# Fitting a nanobody to At5g61220

An arginine on one of the helices of At5g61220, a Brassicaceae protein, meets three side chains of our starting nanobody at once: a tyrosine, a tryptophan and a glutamate. Around it lies a largely helical site that mixes hydrophobic and charged residues.

Target: MVSSSEVLSLCRALLRAGRQFPDYNIREYSKRRTLDGFRMNKNLTDPSKVTEAYAEAKKQLFVAERVLKVYLAYPPKTKNIMEVKLQ

Starting nanobody: EVQLVESGGGLVQPGGSLRLSCAASGRLSNLKVMGWYRQAPGKGRELVAGIDVKGGKTGYADSVKGRFTISRDNAKNTLYLQMNSLRPEDTAVYYCAFFVFDDKDESGLFQEYWGQGTLVTVSS

Computed backbone of the complex, before any changes:
Amino acid sequence: MVSSSEVLSLCRALLRAGRQFPDYNIREYSKRRTLDGFRMNKNLTDPSKVTEAYAEAKKQLFVAERVLKVYLAYPPKTKNIMEVKLQ
Amino acid sequence: EVQLVESGGGLVQPGGSLRLSCAASGRLSNLKVMGWYRQAPGKGRELVAGIDVKGGKTGYADSVKGRFTISRDNAKNTLYLQMNSLRPEDTAVYYCAFFVFDDKDESGLFQEYWGQGTLVTVSS
Repeated sequence: MVSSSEVLSLCRALLRAGRQFPDYNIREYSKRRTLDGFRMNKNLTDPSKVTEAYAEAKKQLFVAERVLKVYLAYPPKTKNIMEVKLQ
Repeated sequence: EVQLVESGGGLVQPGGSLRLSCAASGRLSNLKVMGWYRQAPGKGRELVAGIDVKGGKTGYADSVKGRFTISRDNAKNTLYLQMNSLRPEDTAVYYCAFFVFDDKDESGLFQEYWGQGTLVTVSS
């Protein structure tokens, strides 16, 4: 049984992962898909459909995290973390 | 339908070298990222190296920096991993993965494609 706190935690994880992509189009698409998915799942009443939607979203998080590992493994272009923070 | 096929694995002594290849059959549009991952017995799958299709940027896990080099053939969707100075802890099944961004796919942000894996054993 999937709890509301588990759903909220997954939503936050998806949003956090999506914000880390360097490509603007991917960041915006990820944000929209995550928020739309959360809104639609919030309206579901059938427990089996909620479980199914949760499992699919978790699969998406794993895929996103695998891709992010590549981006995060790249060396920094400027090597200046403080410049990134000022933006 | 896209299939990835790894090759180049085998048994090698410590300090040796191997070159892995990963060839895609079929056509991929919107390919964004390619990578090599590995899974040692009893452990999870971890990133080894990745390459950005558009910009050619490369990234490596700390454990392989300076020893492994990822590359690709721009004319073909073929991915390579040159592995030098191999150590017993590099023993694992190596998988290639291609990641496609498909903004029309209702099931996810990225579509991932995996090969079947190729075994690398580093032992005397």

All structures and binding outcomes here come from computation, and none is a measurement. Residues are numbered sequentially along each chain, without an antibody numbering scheme. Each step makes substitutions in the incumbent, the best nanobody so far, and is judged against it.

Step 1. What does Val33Ala + Glu112Asp do? Prediction: the pair is harmful, and no reliable pose emerges. In the incumbent, CDR1's Val33 rests on the target's Val70 and Tyr71, while CDR3's Glu112 forms a salt bridge with its Arg66. The shorter side chains may fall short of these partners, though either could be responsible.

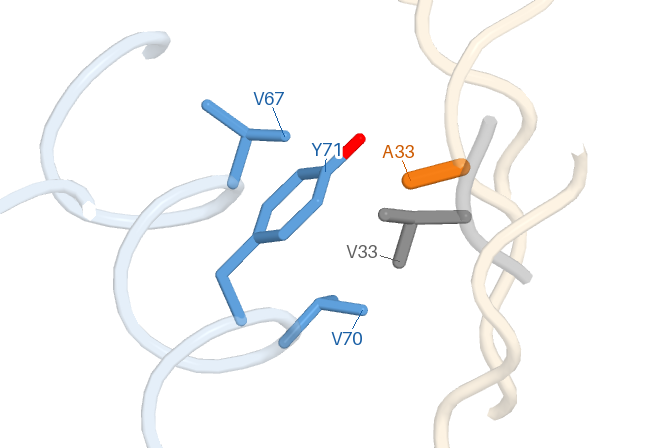
Val33Ala, with the old side chain in gray, the new in orange, and target residues Val67, Val70 and Tyr71 in blue. Dashes in these pictures mark polar contacts in a single prediction; the text counts only contacts that most of the models share.

Step 2. How does Phe99Tyr fare in CDR3? Prediction: it is helpful, and becomes the incumbent. Phenylalanine lies against the target's Arg66 and Val67, whereas tyrosine lies against Val63 and Val67. The added hydroxyl makes no evident hydrogen bond, so the contacts leave the gain largely unexplained.

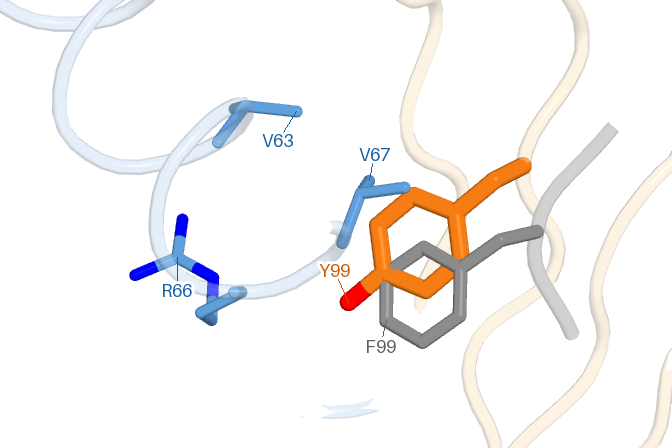
Phe99Tyr beside target Val63, Arg66 and Val67.

Step 3. What about Glu112Tyr? Prediction: this is very harmful, leaving no dependable pose. Glutamate touches the target's Val63 and pairs with Arg66. A bulky, neutral ring cannot form that salt bridge, which is a likely cause.

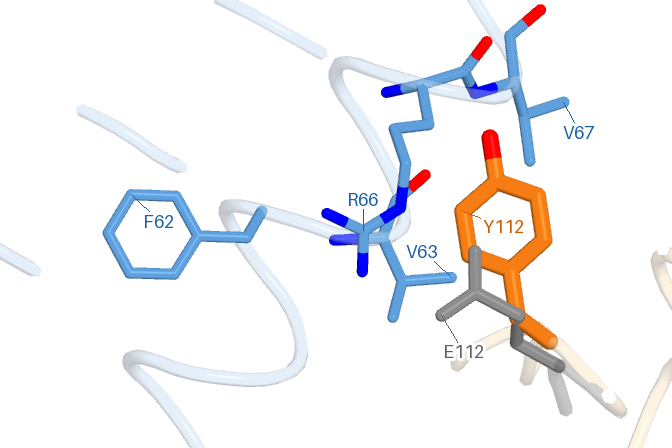
Glu112Tyr laid onto the earlier pose, near target Phe62, Val63, Arg66 and Val67.

Step 4. Where does Lys57Arg + Tyr99Phe + Asp103Ser lead? Prediction: the trio is helpful, and all three carry forward. In CDR2, Arg57 adds a salt bridge to the target's Asp23, while staying against Tyr74 and near the like-charged Lys77. Phe99 regains the target's Arg66. Ser103 gives up aspartate's contacts, including a salt bridge to the target's Arg32, but neighboring Asp102 picks up Tyr29. Arginine's long reach may help, although no substitution can be credited alone.

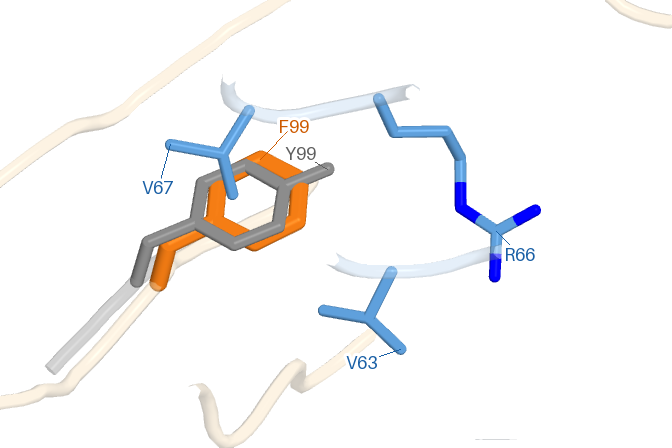
Tyr99Phe beside target Val63, Arg66 and Val67.

Step 5. What comes of Lys32Leu + Glu106Thr? Prediction: together they are harmful. Leu32 in CDR1 finds the target's Ile26 and Tyr71, where lysine had no lasting partner, and Thr106 in CDR3 keeps a backbone hydrogen bond to Arg33. However, the nanobody's Tyr37 loses Arg66 and its Asp52 loses a hydrogen bond to Tyr74, perhaps outweighing the new packing.

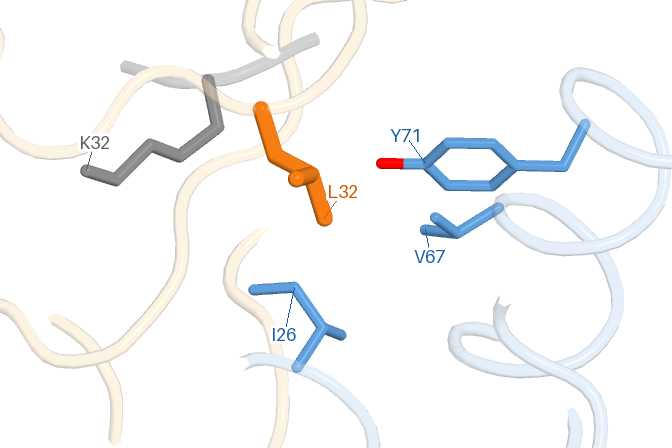
Lys32Leu with target Ile26, Val67 and Tyr71.

Step 6. How does Asp52Glu + Gly59Ile + Glu112Asp turn out? Prediction: the set is strongly harmful, and the pose moves. In CDR2, Glu52 trades the target's Tyr74 for Tyr71, and Ile59 presses on Val70 and Ala73 where glycine only grazed the surface. Asp112, a carbon shorter than glutamate, lacks the Arg66 salt bridge. Any of these could contribute.

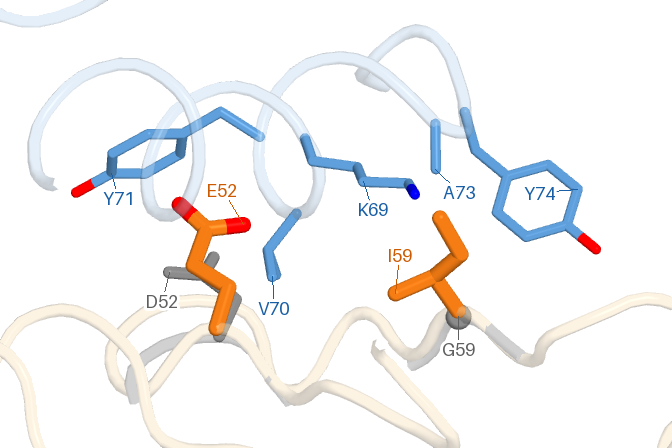
Gly59Ile and Asp52Glu near target Val70, Tyr71, Ala73 and Tyr74, with the old binder laid onto the new pose.

Step 7. And Val33Trp + Arg57Leu + Gly108Arg? Prediction: the combination is severely harmful, with no trustworthy pose. Tryptophan may crowd valine's place on the target's Val70 and Tyr71, and leucine cannot form a salt bridge with Asp23. Arg108 in CDR3 would also put positive charge near the target's Arg33. These possibilities cannot be separated.

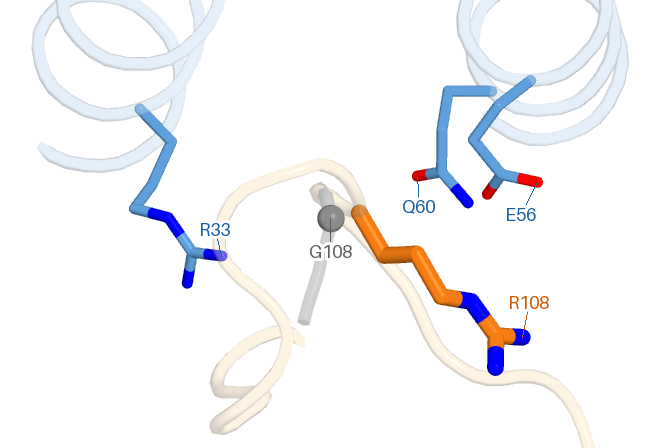
Gly108Arg near target Arg33, Glu56 and Gln60.

Step 8. What follows from Ile51Gln + Leu109Trp? Prediction: a harmful result. Position 51 in CDR2 hardly meets the target with either residue. In CDR3, Trp109 extends leucine's packing to the target's Leu14, Gly18 and Ala64, but loses the backbone hydrogen bond to Tyr29. Wider contact need not mean better fit, and the polar glutamine could carry its own cost.

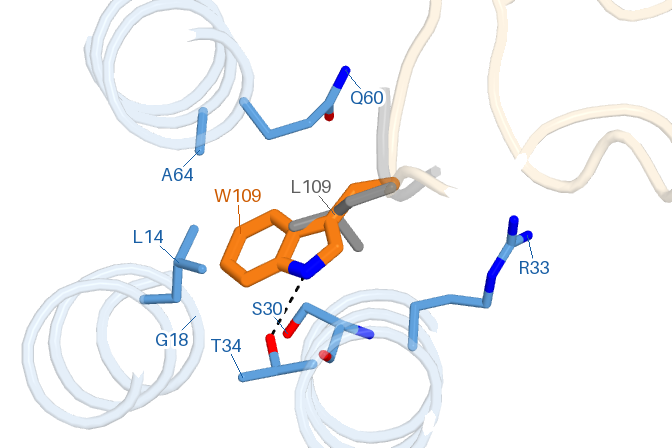
Leu109Trp among target Leu14, Gly18, Ser30, Arg33 and Ala64.

Step 9. What is the effect of Phe101Pro? Prediction: it is highly harmful, and the model finds no convincing pose. This CDR3 phenylalanine covers the target's Ile26, Tyr29 and Tyr71. Proline removes the aromatic surface and constrains the backbone, and either change could unseat the loop.

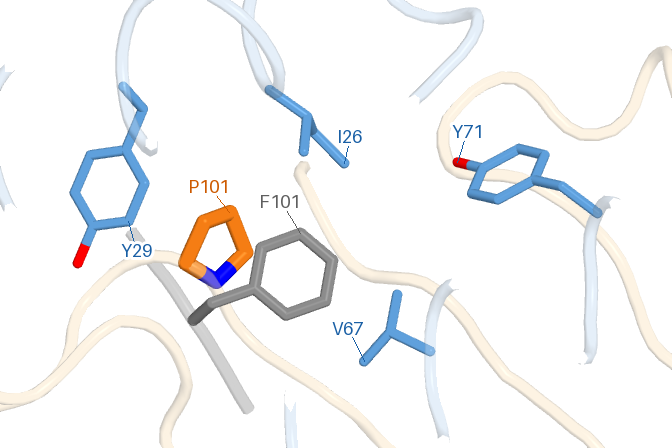
Phe101Pro with target Ile26, Tyr29, Val67 and Tyr71.

Step 10. How does CDR3 take Ser107Thr + Leu109Tyr + Phe110Ile? Prediction: the three are very harmful. Thr107 stays peripheral, and Ile110 keeps phenylalanine's partners. Tyr109 adds the target's Phe21 but loses backbone hydrogen bonds to Tyr29 and Gln60. The nanobody's Phe101 and Asp102 also let go of Tyr29, suggesting a poorly seated loop.

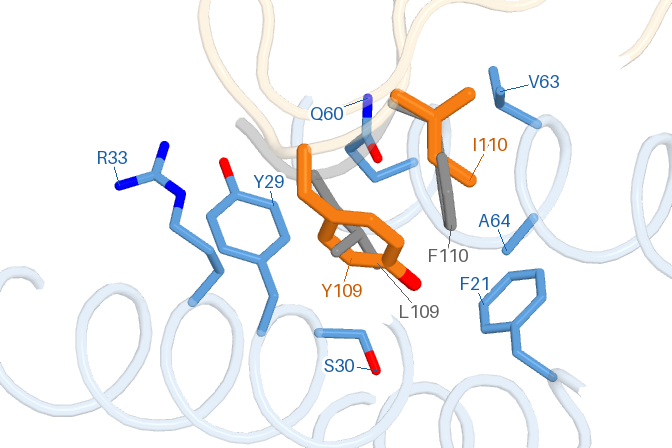
Leu109Tyr and Phe110Ile near target Phe21, Tyr29, Arg33, Gln60 and Val63.

Step 11. What does Gly59Leu do by itself? Prediction: it is markedly harmful, and shifts the pose. Leucine gains the target's Lys69 and Ala73, but the nanobody's Leu47 leaves Val70. Hydrogen bonds from its Tyr37 to Arg66 and its Asp52 to Tyr74 disappear too. Glycine's lack of a side chain probably lets this face sit close.

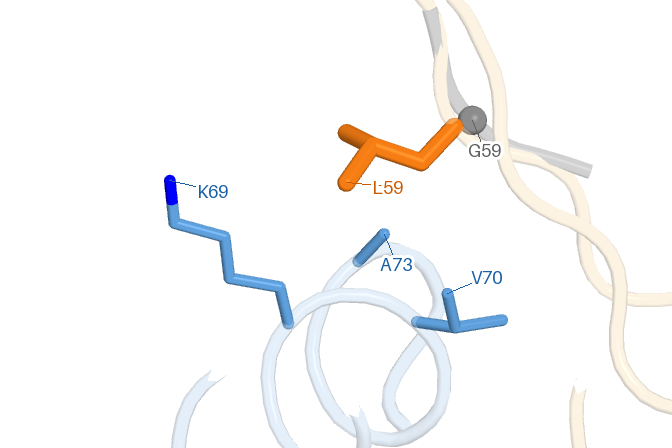
Gly59Leu against target Lys69, Val70 and Ala73, with the old binder laid onto the new pose.

Step 12. What happens with Phe99Tyr + Gly108Ile? Prediction: the pair is helpful, giving a new incumbent. Tyr99 again sits on the target's Val63 and Val67. Ile108 keeps the backbone hydrogen bond to Arg33 and adds packing on Glu56 and Gln60, polar residues whose carbon stems can suit a hydrophobic neighbor. The nanobody's Ser103 and Asp105 now bond to Arg33 as Glu106 lets go. Both substitutions may contribute, but only tyrosine has been tested alone.

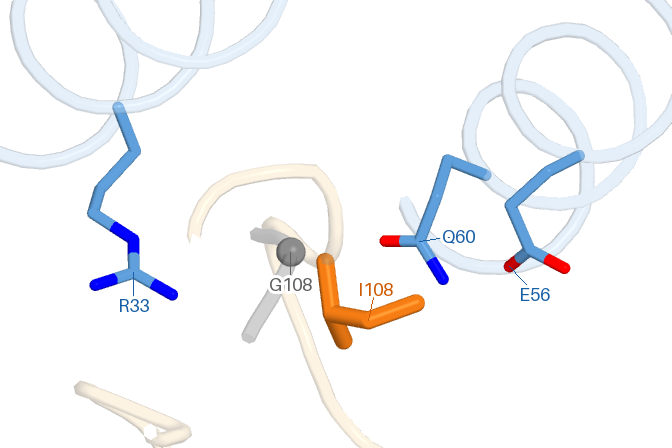
Gly108Ile beside target Arg33, Glu56 and Gln60.

Step 13. How about Thr58Tyr + Ser107Phe + Ile108Ser? Prediction: this set is harmful by a wide margin. Tyr58 in CDR2 only brushes the target, while Phe107 gains its Gly37 and Asn41. Ser108 retains the Arg33 bond but loses Glu56 and Gln60. That fits a role for isoleucine's packing, though either new ring could also be at fault.

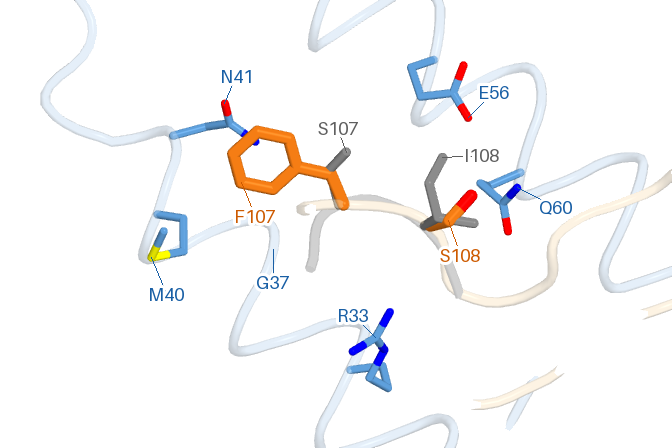
Ser107Phe and Ile108Ser near target Arg33, Gly37, Asn41, Glu56 and Gln60.

Step 14. What results from Asp52Asn + Phe101Trp? Prediction: the two are strongly harmful. Trp101 spreads beyond the target's Tyr29 onto Ile26, Val67 and Tyr71. Meanwhile, neutral Asn52 loses aspartate's hold on Tyr74, and the nanobody's Arg57 parts from Asp23. The larger ring apparently fails to offset, or even causes, this loosening of CDR2.

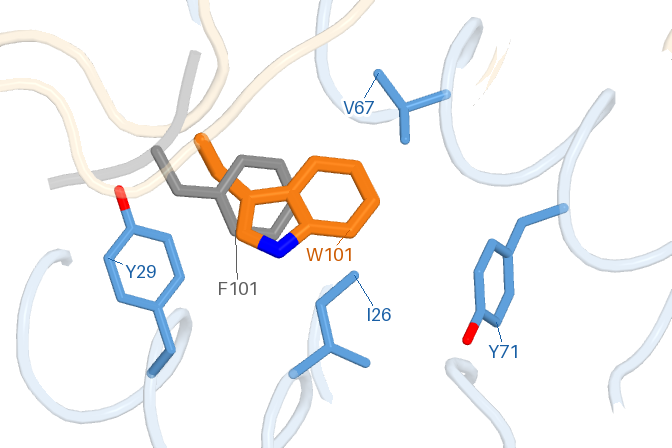
Phe101Trp among target Ile26, Tyr29, Val67 and Tyr71.

Step 15. What does Leu109Val change? Prediction: the substitution is very harmful. Valine still touches the target's Tyr29 and Ser30, but loses Arg33 and both backbone hydrogen bonds, to Tyr29 and Gln60. Every replacement tried here drops the Tyr29 bond, so leucine's particular shape seems to position the backbone.

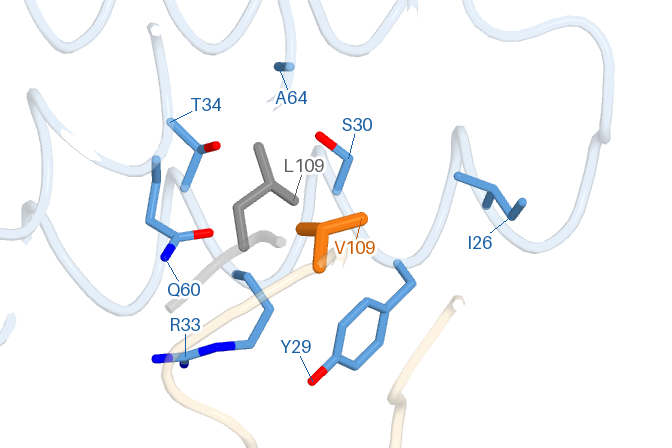
Leu109Val with target Tyr29, Ser30, Arg33 and Gln60.

Step 16. Where does Gly59Gln + Tyr99Phe + Phe110Leu land? Prediction: it is severely harmful. Gln59 hydrogen-bonds to the backbone of the target's Ala73, yet the nanobody's Asp52 loses its Tyr74 bond and Arg57 its salt bridge. Phe99 recovers the target's Arg66, while Leu110 gives up Tyr29 and Ala64. Crowding at position 59 would match step 11, but is not isolated here.

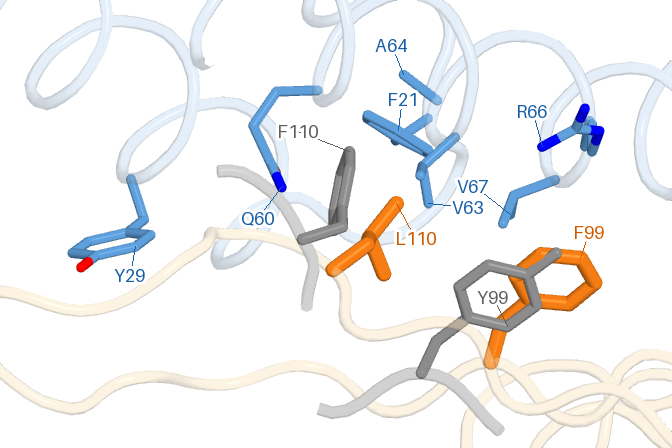
Phe110Leu and Tyr99Phe near target Phe21, Tyr29, Val63, Ala64, Arg66 and Val67.

Step 17. How does Gly59Trp + Phe110Ile compare? Prediction: a large, harmful change. Trp59 lies across the target's Lys69, Val70 and Ala73, and the Leu47 packing and Asp52 hydrogen bond lost in step 11 vanish again. Ile110 also surrenders the target's aromatic Phe21 and Tyr29. Too much bulk at one position and too little at the other may both matter.

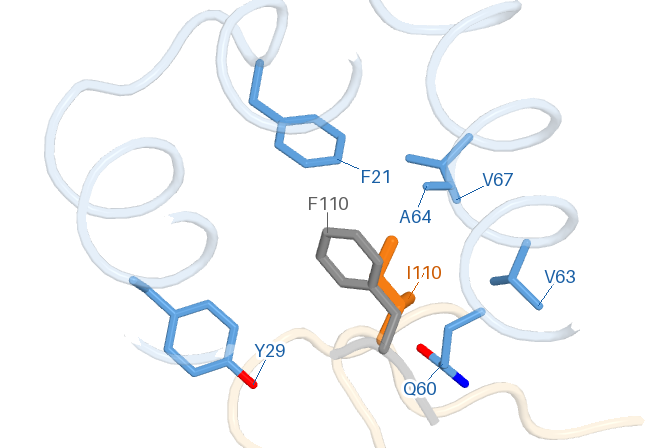
Phe110Ile with target Phe21, Tyr29, Val63, Ala64 and Val67.

Step 18. What does Asp52Asn + Tyr99His + Leu109Phe bring? Prediction: the trio is highly harmful, and displaces the pose. Asn52 moves from the target's Tyr74 to Tyr71, and the smaller His99 keeps only Val67. Phe109 reaches the target's Leu14, Gly18 and Phe21 but abandons Tyr29 and Arg33. The lost contacts plausibly count for more than the new ones.

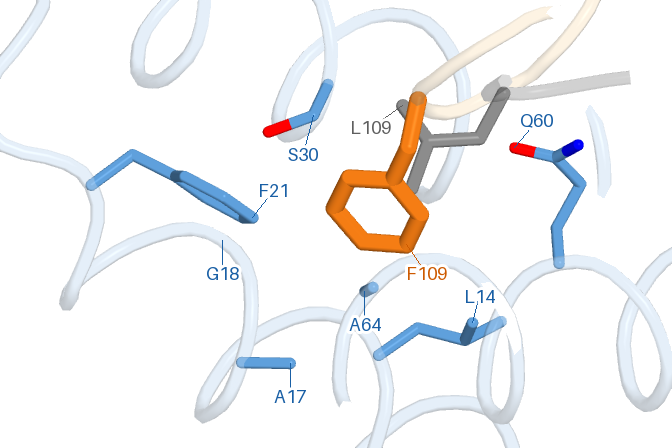
Leu109Phe among target Leu14, Gly18, Phe21, Ser30, Gln60 and Ala64.

The best design overall is the incumbent from step 12, carrying Lys57Arg + Phe99Tyr + Asp103Ser + Gly108Ile. It has a confidently modelled interface and is predicted to be a large improvement on the start.

Final nanobody: EVQLVESGGGLVQPGGSLRLSCAASGRLSNLKVMGWYRQAPGKGRELVAGIDVKGGRTGYADSVKGRFTISRDNAKNTLYLQMNSLRPEDTAVYYCAFYVFDSKDESILFQEYWGQGTLVTVSS

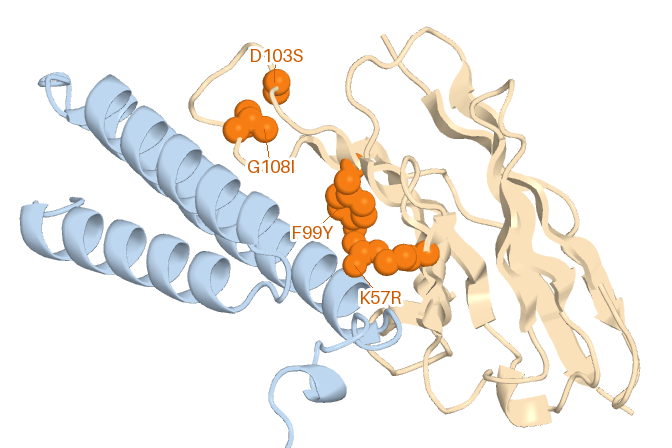
The final complex, with the target in pale blue, the binder in pale orange, and side chains that differ from the start as orange spheres.

So what does this target want? In CDR3, the predictions favor aromatic Tyr99, Phe101 and Phe110 over the hydrophobic surface formed by the target's Phe21, Tyr29, Val63 and Val67. They favor leucine at 109, with its backbone bonds to the target's Tyr29 and Gln60, and a long, acidic Glu112 facing Arg66. Hydrophobic Ile108 also appears to suit the target's Glu56 and Gln60, though it is never tested alone.

Outside that loop, the favored design rests Val33 and Leu47 on the target's Val70, Tyr37 and Trp114 on its Arg66, and Asp52 on its Tyr74, with a positive Arg57 reaching Asp23. The predictions argue against adding a side chain at Gly59, putting proline at 101, resizing Leu109 or removing the charge at 112. Above all, they disfavor extra packing that comes at the expense of these established contacts.